Interviewer: What should I notice about how this 65-residue minibinder sits on glutathione S-transferase U19?

Target: MANEVILLDFWPSMFGMRTRIALREKGVEFEYREEDLRNKSPLLLQMNPIHKKIPVLIHNGKPVNESIIQVQYIDEVWSHKNPILPSDPYLRAQARFWADFIDKKLYDAQRKVWATKGEEQEAGKKDFIEILKTLESELGDKPYFSGDDFGYVDIALIGFYTWFPAYEKFANFSIESEVPKLIAWVKKCLQRESVAKSLPDPEKVTEFVSELRKKFVPE

Starting design: QSESEFFFDLLDSPDKLLRYLGVDPDDPAVTDEQMEDAVMQFFQMFLGGPADTMRAEARQFLKRR

Co-folded model of the target and the binder:
Amino acid sequence: MANEVILLDFWPSMFGMRTRIALREKGVEFEYREEDLRNKSPLLLQMNPIHKKIPVLIHNGKPVNESIIQVQYIDEVWSHKNPILPSDPYLRAQARFWADFIDKKLYDAQRKVWATKGEEQEAGKKDFIEILKTLESELGDKPYFSGDDFGYVDIALIGFYTWFPAYEKFANFSIESEVPKLIAWVKKCLQRESVAKSLPDPEKVTEFVSELRKKFVPE
Amino acid sequence: QSESEFFFDLLDSPDKLLRYLGVDPDDPAVTDEQMEDAVMQFFQMFLGGPADTMRAEARQFLKRR
Repeated sequence: MANEVILLDFWPSMFGMRTRIALREKGVEFEYREEDLRNKSPLLLQMNPIHKKIPVLIHNGKPVNESIIQVQYIDEVWSHKNPILPSDPYLRAQARFWADFIDKKLYDAQRKVWATKGEEQEAGKKDFIEILKTLESELGDKPYFSGDDFGYVDIALIGFYTWFPAYEKFANFSIESEVPKLIAWVKKCLQRESVAKSLPDPEKVTEFVSELRKKFVPE
Repeated sequence: QSESEFFFDLLDSPDKLLRYLGVDPDDPAVTDEQMEDAVMQFFQMFLGGPADTMRAEARQFLKRR
């Protein structure tokens, strides 16, 4: 059978990082394609005409859109190795709840931390810390969010780490001081080859976010 | 020249980004909602956030006009 896998991606996207990690956890070889804005990537427009957003997973010429859906697709197609979601329906529902919580609550709060200033930034910072503490409480004493093995919720969250130094810089706080167990979890995840190869250098991300912030928070 | 540099160049002003997206900001027939939708979709393309969050970001960016 053919097994062509292409990922259309943008290097600092925490959503693209999820799909990179999932593919590597399964040992799937893939072609990584960075979006080329200079030539208005026709492939991206062809493969995701409805939302026109990355990441786009292309498997044997067929597009799968949305990073959280891509992770589930990868888990189903390559089901015999390193299961990402549990088989138990209740545990699957819990995993999907927390991924949804991250995408809705954490994403909105982190935007306010780096993309705003003044009272809005301070409110976003308080929400961000509270959300991270909620996630740390859900982690509890487990080695991973998914239990003894790295899984779906871990994949949904870990990419946010690459932006943490930017959040700390712009909102003047220490994430490790607030959520030390979560940072220990980050360090554990980084020992996995799939994570280490898929996450960009946070210093490079901080440089990117610094330039991006100038576009939303001018002097 | 890197893709990051071009990405940031598009964000130099709202009108520059709108023209890149095929939305003429000088056309009196173009509504504020059309500009917002185009910018929101661009932010969704690269930042990947939920539609409501990206719409709020697009509104904030367009206030620079």

Designer: Every structure and outcome here is a computed prediction, with no laboratory measurement behind it. The binder's first helix lies against target L37, R38, F208, L212 and K215. Its third reaches target F10 and I54, and its fourth covers target Y107, R111 and F216. Each trial alters the template, meaning the best design so far. Substituted residues are always the binder's, and their contact partners the target's.

Interviewer: Take S4→V/Y20→L/F46→M. S4 hydrogen-bonds to target W11, Y20 to the L37 backbone, and F46 nestles among F10, E35, L37 and I54. Which binds more strongly, variant or template?

Designer: The template, by prediction. The variant has no reliable placement, so contacts cannot explain why, though two hydrogen-bonding hydroxyls are gone.

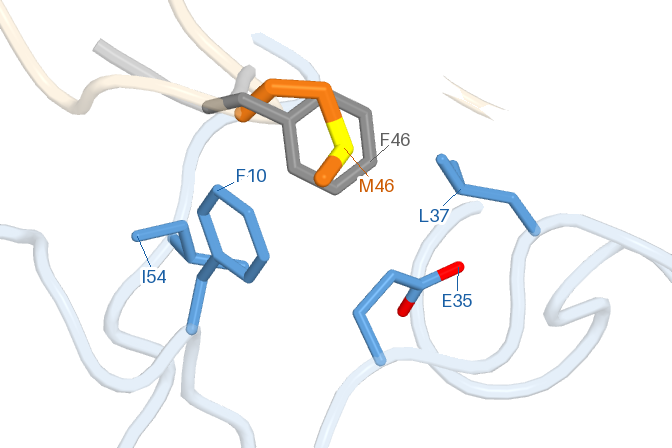
F46→M beside target F10, E35, L37 and I54, with the old side chain gray, the new one orange and target residues blue. These views use one predicted model apiece and draw its polar contacts as dashes; the text counts only contacts that most of the models share.

Interviewer: F43 rests on target F216. Is F43→Y a stronger binder or a weaker one?

Designer: Neither; predicted binding is about equal. The tyrosine only grazes F216, and binder F61 loses its contact there, apparently at little cost.

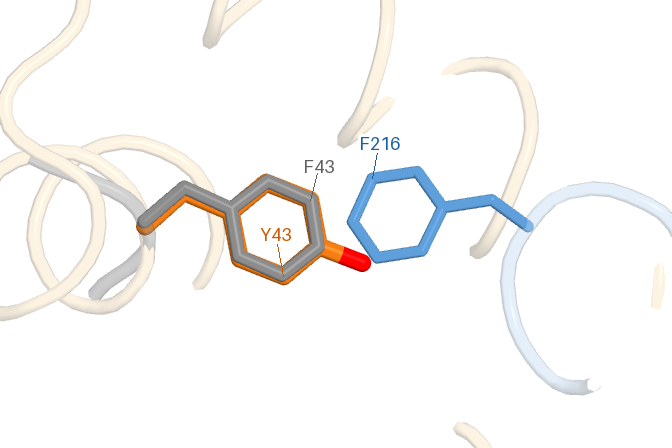
F43→Y beside target F216.

Interviewer: Would Y20→D/M45→L/G48→F compromise the hold? Y20 contacts target L37 and K40, M45 meets L44, K52 and the I54 backbone, and G48 skims F15 and K53.

Designer: Yes, the predicted hold weakens. No dependable pose emerges, so the cause stays open.

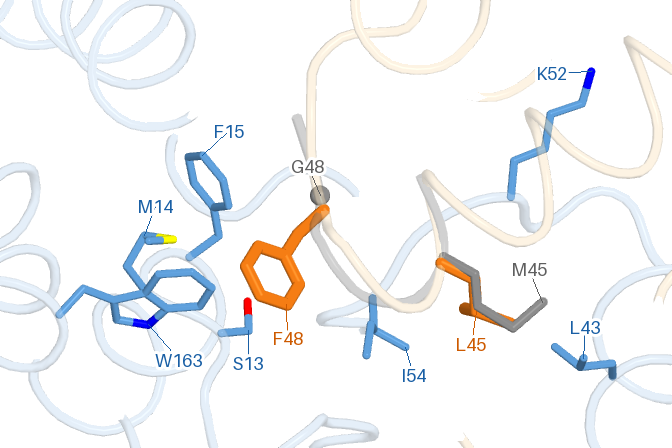
M45→L/G48→F near target F15, K52 and I54.

Interviewer: How does S2→Y/S4→W/M45→Q rank against the template? The S2 backbone bonds to target R38, S4 bonds to W11, and M45 lies against L44 and K52.

Designer: The template is predicted to bind better. The variant's position is uncertain; replacing two small serines with large rings may cause crowding, but no substitution is isolated.

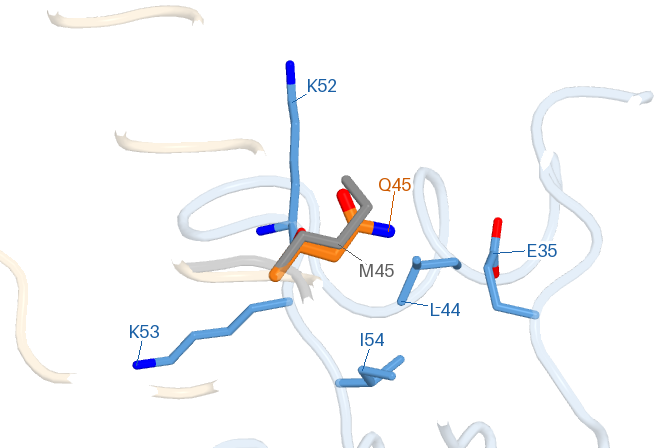
M45→Q, overlaid on the template's pose, near target L44, K52 and I54.

Interviewer: E3 sits against target D36, another acid. Is E3→Q stronger or weaker?

Designer: Far stronger in the prediction, and it becomes the template. Glutamine stays against D36 and hydrogen-bonds to the E35 backbone. A neutral amide of similar length probably removes the repulsion while supplying a hydrogen-bond donor.

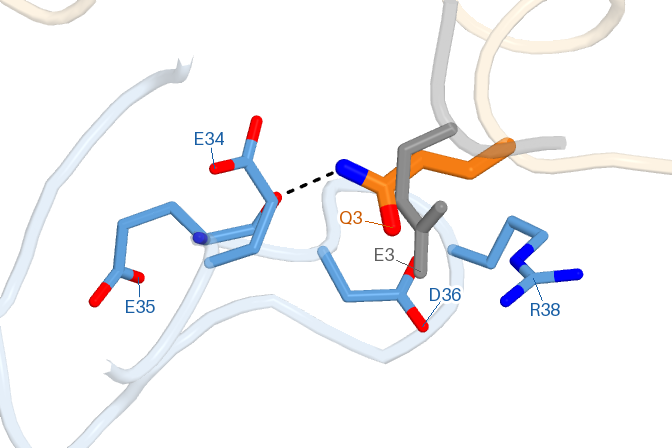
E3→Q beside target E35, D36 and R38.

Interviewer: Would F43→M/F46→M/E57→L loosen the grip? F43 touches target F216, F46 touches F10, E35 and L37, and E57 meets F216 and forms a salt bridge with R111.

Designer: Unlikely; the predicted grip tightens greatly, and all three carry forward. M43 keeps F216, M46 keeps F10 and L37, and L57 contacts R111, W114 and F216. Binder A56 also gains R111. Leucine may suit those aromatic surroundings better than a charge does, but the credit belongs to the set.

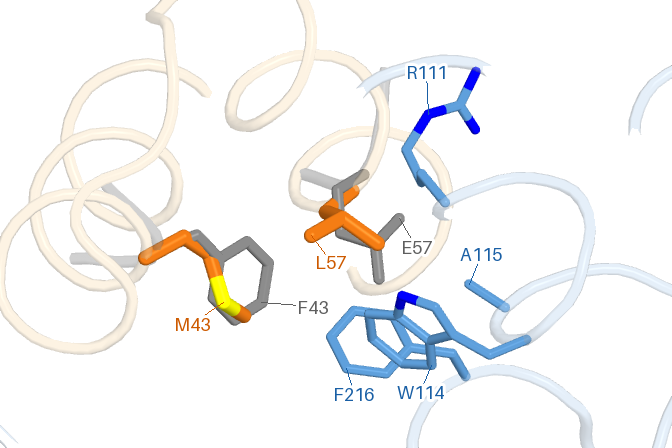
E57→L/F43→M with target R111, W114 and F216.

Interviewer: F8 lies across target F208, E211, L212 and K215, and L11 touches K215. Which binds better, F8→I/L11→A or the template?

Designer: They look equivalent in the model, so the template stays. I8 keeps all but K215, which A11 still touches. Binder S4 and F7 gain contact with target F10, perhaps offsetting the smaller side chains.

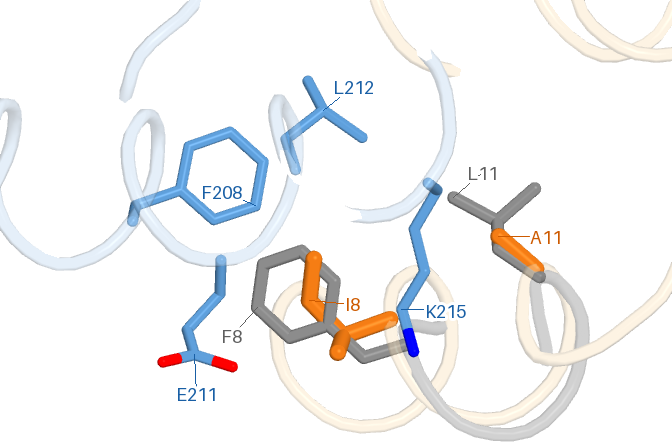
F8→I/L11→A against target F208, E211, L212 and K215.

Interviewer: Is M45→I/M54→Y/L57→P stronger or weaker? M45 touches target L44, M54 touches Y107, and L57 spans R111, W114 and F216.

Designer: Much weaker, as modelled. I45 gains contacts and Y54 hydrogen-bonds to Y107, but P57 retains only F216. Proline lacks the backbone hydrogen a helix needs, making it a plausible culprit within the fourth helix.

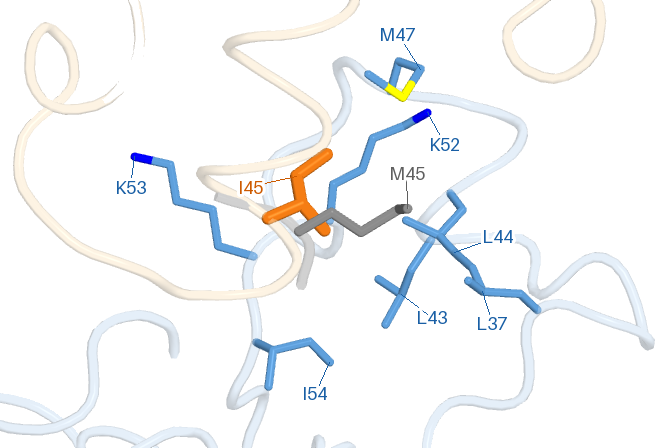
M45→I among target L44, K52, K53 and I54.

Interviewer: Would Y20→F/G48→K compromise binding? Y20 bonds to the target's L37 backbone, while G48 brushes F15, K53 and I54.

Designer: Yes, predicted binding falls sharply, although K48 reaches F15 and forms a salt bridge with E66. F20 loses the hydrogen bond, as does binder L47 with target S13. The hydroxyl, the loop glycine's flexibility or both may matter more than the new contacts.

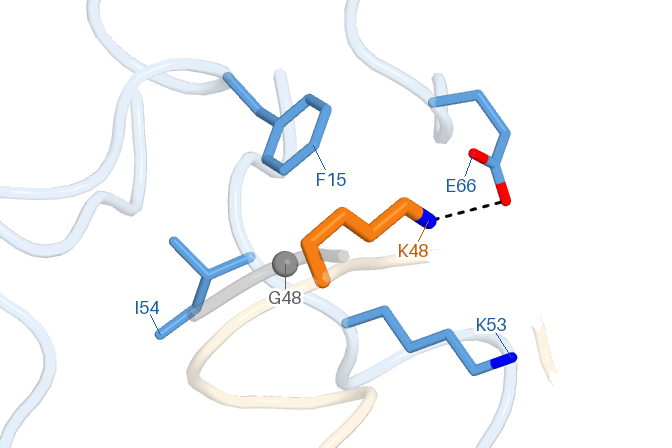
G48→K near target F15, K53, I54 and E66.

Interviewer: Rank M45→F against the template, where M45 leans on target L44.

Designer: Neither is predicted to lead, so methionine stays. The ring adds E35, L37 and K52, and a backbone bond to I54 forms. There seems to be room here, but little reward for filling it.

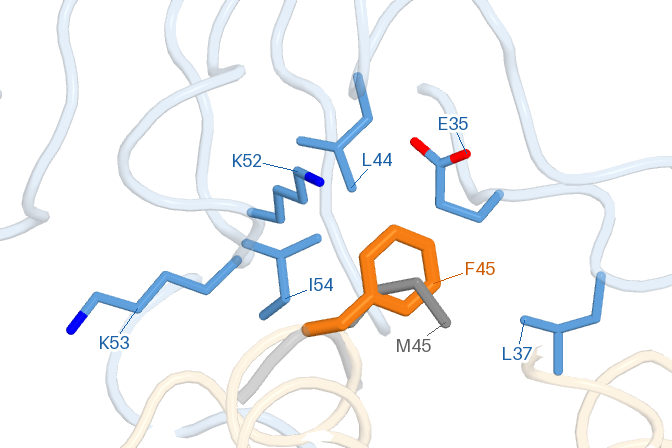
M45→F among target E35, L37, L44 and K52.

Interviewer: Is F8→W/G49→I a stronger or weaker binder? F8 covers target F208, E211, L212 and K215; G49 lightly touches F15, K53 and Y107.

Designer: A far weaker one, by prediction. W8 loses K215, I49 presses on Y107, and hydrogen bonds from binder L47 and T53 to target S13 and D108 disappear. Added bulk at either site may displace its neighbours.

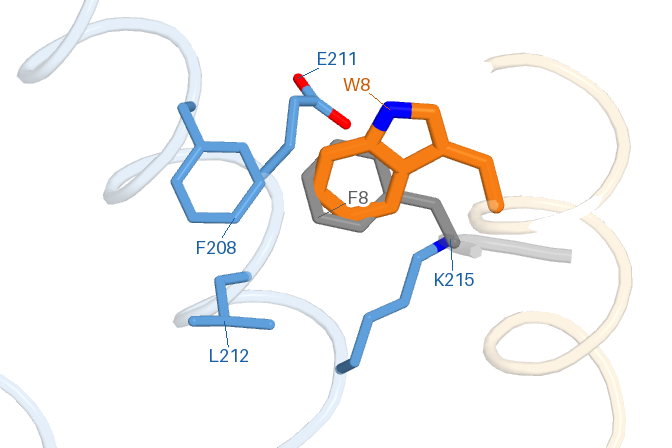
F8→W against target F208, E211, L212 and K215.

Interviewer: L11 rests on target K215, and Q41 just reaches K52. Would L11→V/Q41→N weaken the hold?

Designer: Yes, that is the expectation. V11 still meets K215, but binder F8 no longer does, and N41 has no consistent partner. These small changes don't clearly explain the result.

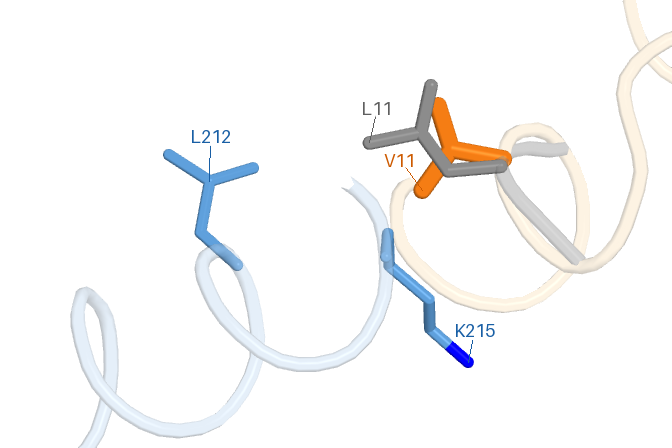
L11→V beside target L212 and K215.

Interviewer: Q3 bonds to the backbone of target E35 and L37, and L47's backbone bonds to S13. Does Q3→H/L47→Y or the template bind more strongly?

Designer: The template is the predicted winner. Those bonds survive, H3 adds D36 and R38, and Y47 adds F10 and L212, so the contacts leave the decline unexplained.

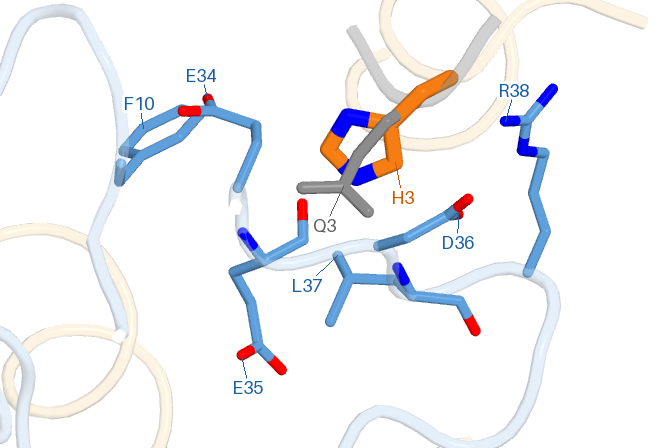
Q3→H near target E35, D36, L37 and R38.

Interviewer: Which describes Q1→F/M46→W/L47→V, stronger or weaker? Q1 bonds to target R38, M46 sits on F10 and L37, and L47 bonds to S13.

Designer: Far weaker, as computed. F1 and V47 keep their partners, but W46 loses F10. Tryptophan may be too large for that spot, though its effect isn't separated from the others.

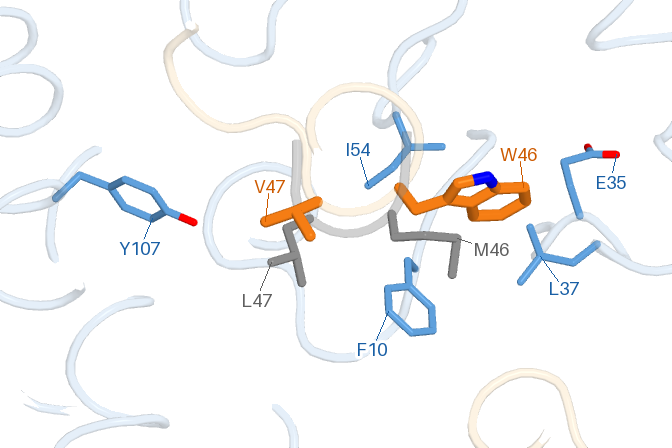
M46→W/L47→V near target F10, L37 and I54.

Interviewer: Would L47→Q/T53→Y/Q60→Y compromise the grip? L47 bonds to target S13, T53 to D108 while touching Y107 and R111, and Q60 to the A115 and F216 backbone.

Designer: Yes, severely in the prediction. Q47 keeps its bond, Y53 bonds to Q110 instead of D108, and Y60 trades its bonds for contact with T116 and F216. Binder P50 and M54 leave target Y107, suggesting that the rings unseat the fourth helix.

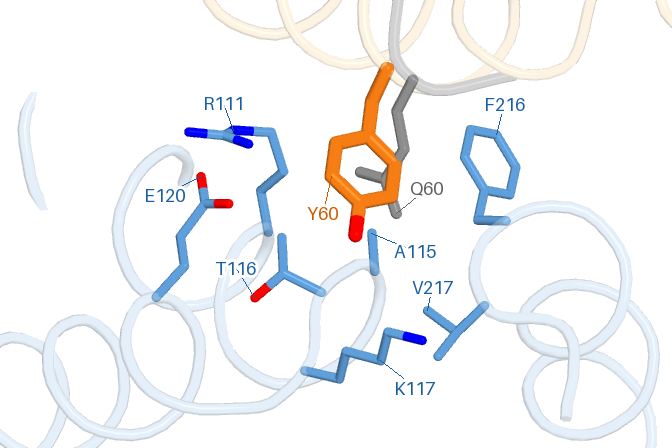
Q60→Y beside target A115, T116 and F216.

Interviewer: How does G49→V alone rank? That glycine skims target F15, K53 and Y107.

Designer: The template is predicted to bind far more strongly. Valine contacts F15 and Y107, but binder T53 loses D108, and both it and binder A56 lose R111. The loop probably needs glycine's small size or backbone freedom to seat the following helix.

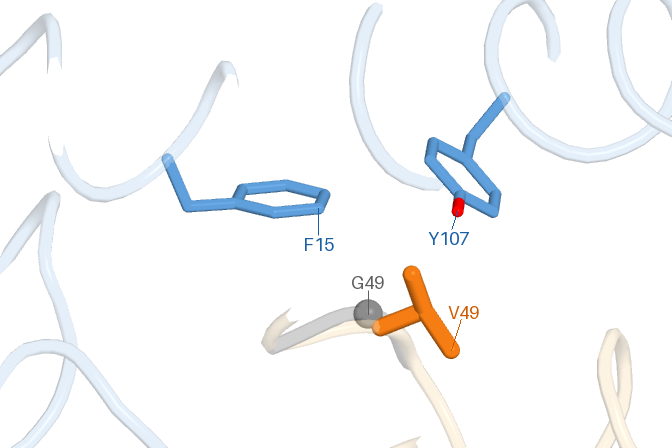
G49→V beside target F15 and Y107.

Interviewer: S4 now only grazes target W11, and F6 lies on L37 and R38. Is S4→T/F6→I stronger or weaker?

Designer: Stronger by prediction, so both carry forward. T4 hydrogen-bonds to W11 and touches F208, I6 keeps L37 and R38, and binder L47 gains F208. Threonine's extra methyl may add packing while steadying its hydroxyl, though either substitution could be responsible.

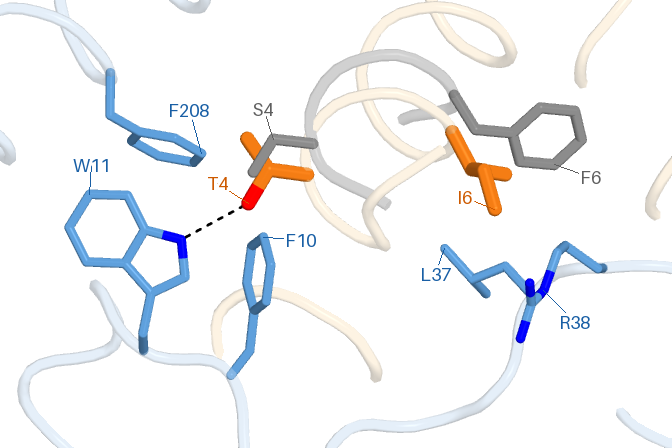
S4→T/F6→I with target W11, L37, R38 and F208.

Interviewer: Which design ranks best overall?

Designer: The one carrying E3→Q/S4→T/F6→I/F43→M/F46→M/E57→L. Its interface is confidently modelled, and its predicted binding is far better than the starting design's.

Sequence: QSQTEIFFDLLDSPDKLLRYLGVDPDDPAVTDEQMEDAVMQFMQMMLGGPADTMRALARQFLKRR

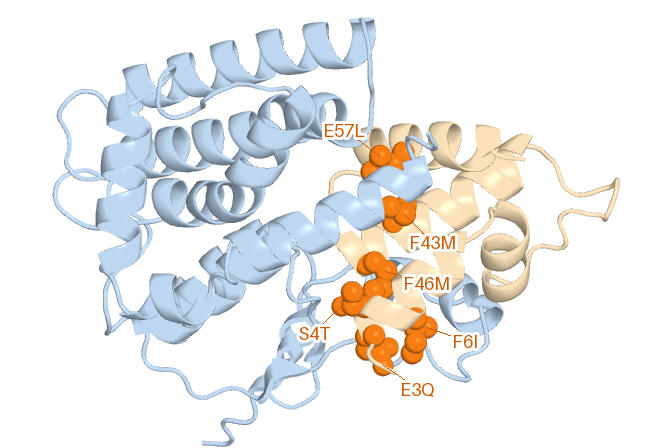
The final complex, with the target pale blue, the binder pale orange and side chains that differ from the start as orange spheres.

Interviewer: What does this target want from a binder?

Designer: The predictions favor neutral glutamine over an acid at binder position 3, beside target D36. As a pair, they favor threonine at 4 by target W11 and isoleucine at 6 on target L37. As a group, they favor methionines at 43 and 46 and leucine at 57, against the target's aromatic F10, W114 and F216. Nonpolar side chains at binder 7 and 8 cover target F208 and L212, while position 45 tolerates a ring without benefit.

They also favor keeping binder G49 and, less certainly, G48 and the hydrogen-bonding Y20, T53 and Q60. Variants with bulk in that glycine loop, tryptophan at 8 or 46, or proline in the fourth helix all fare poorly in the predictions, even when they add contacts.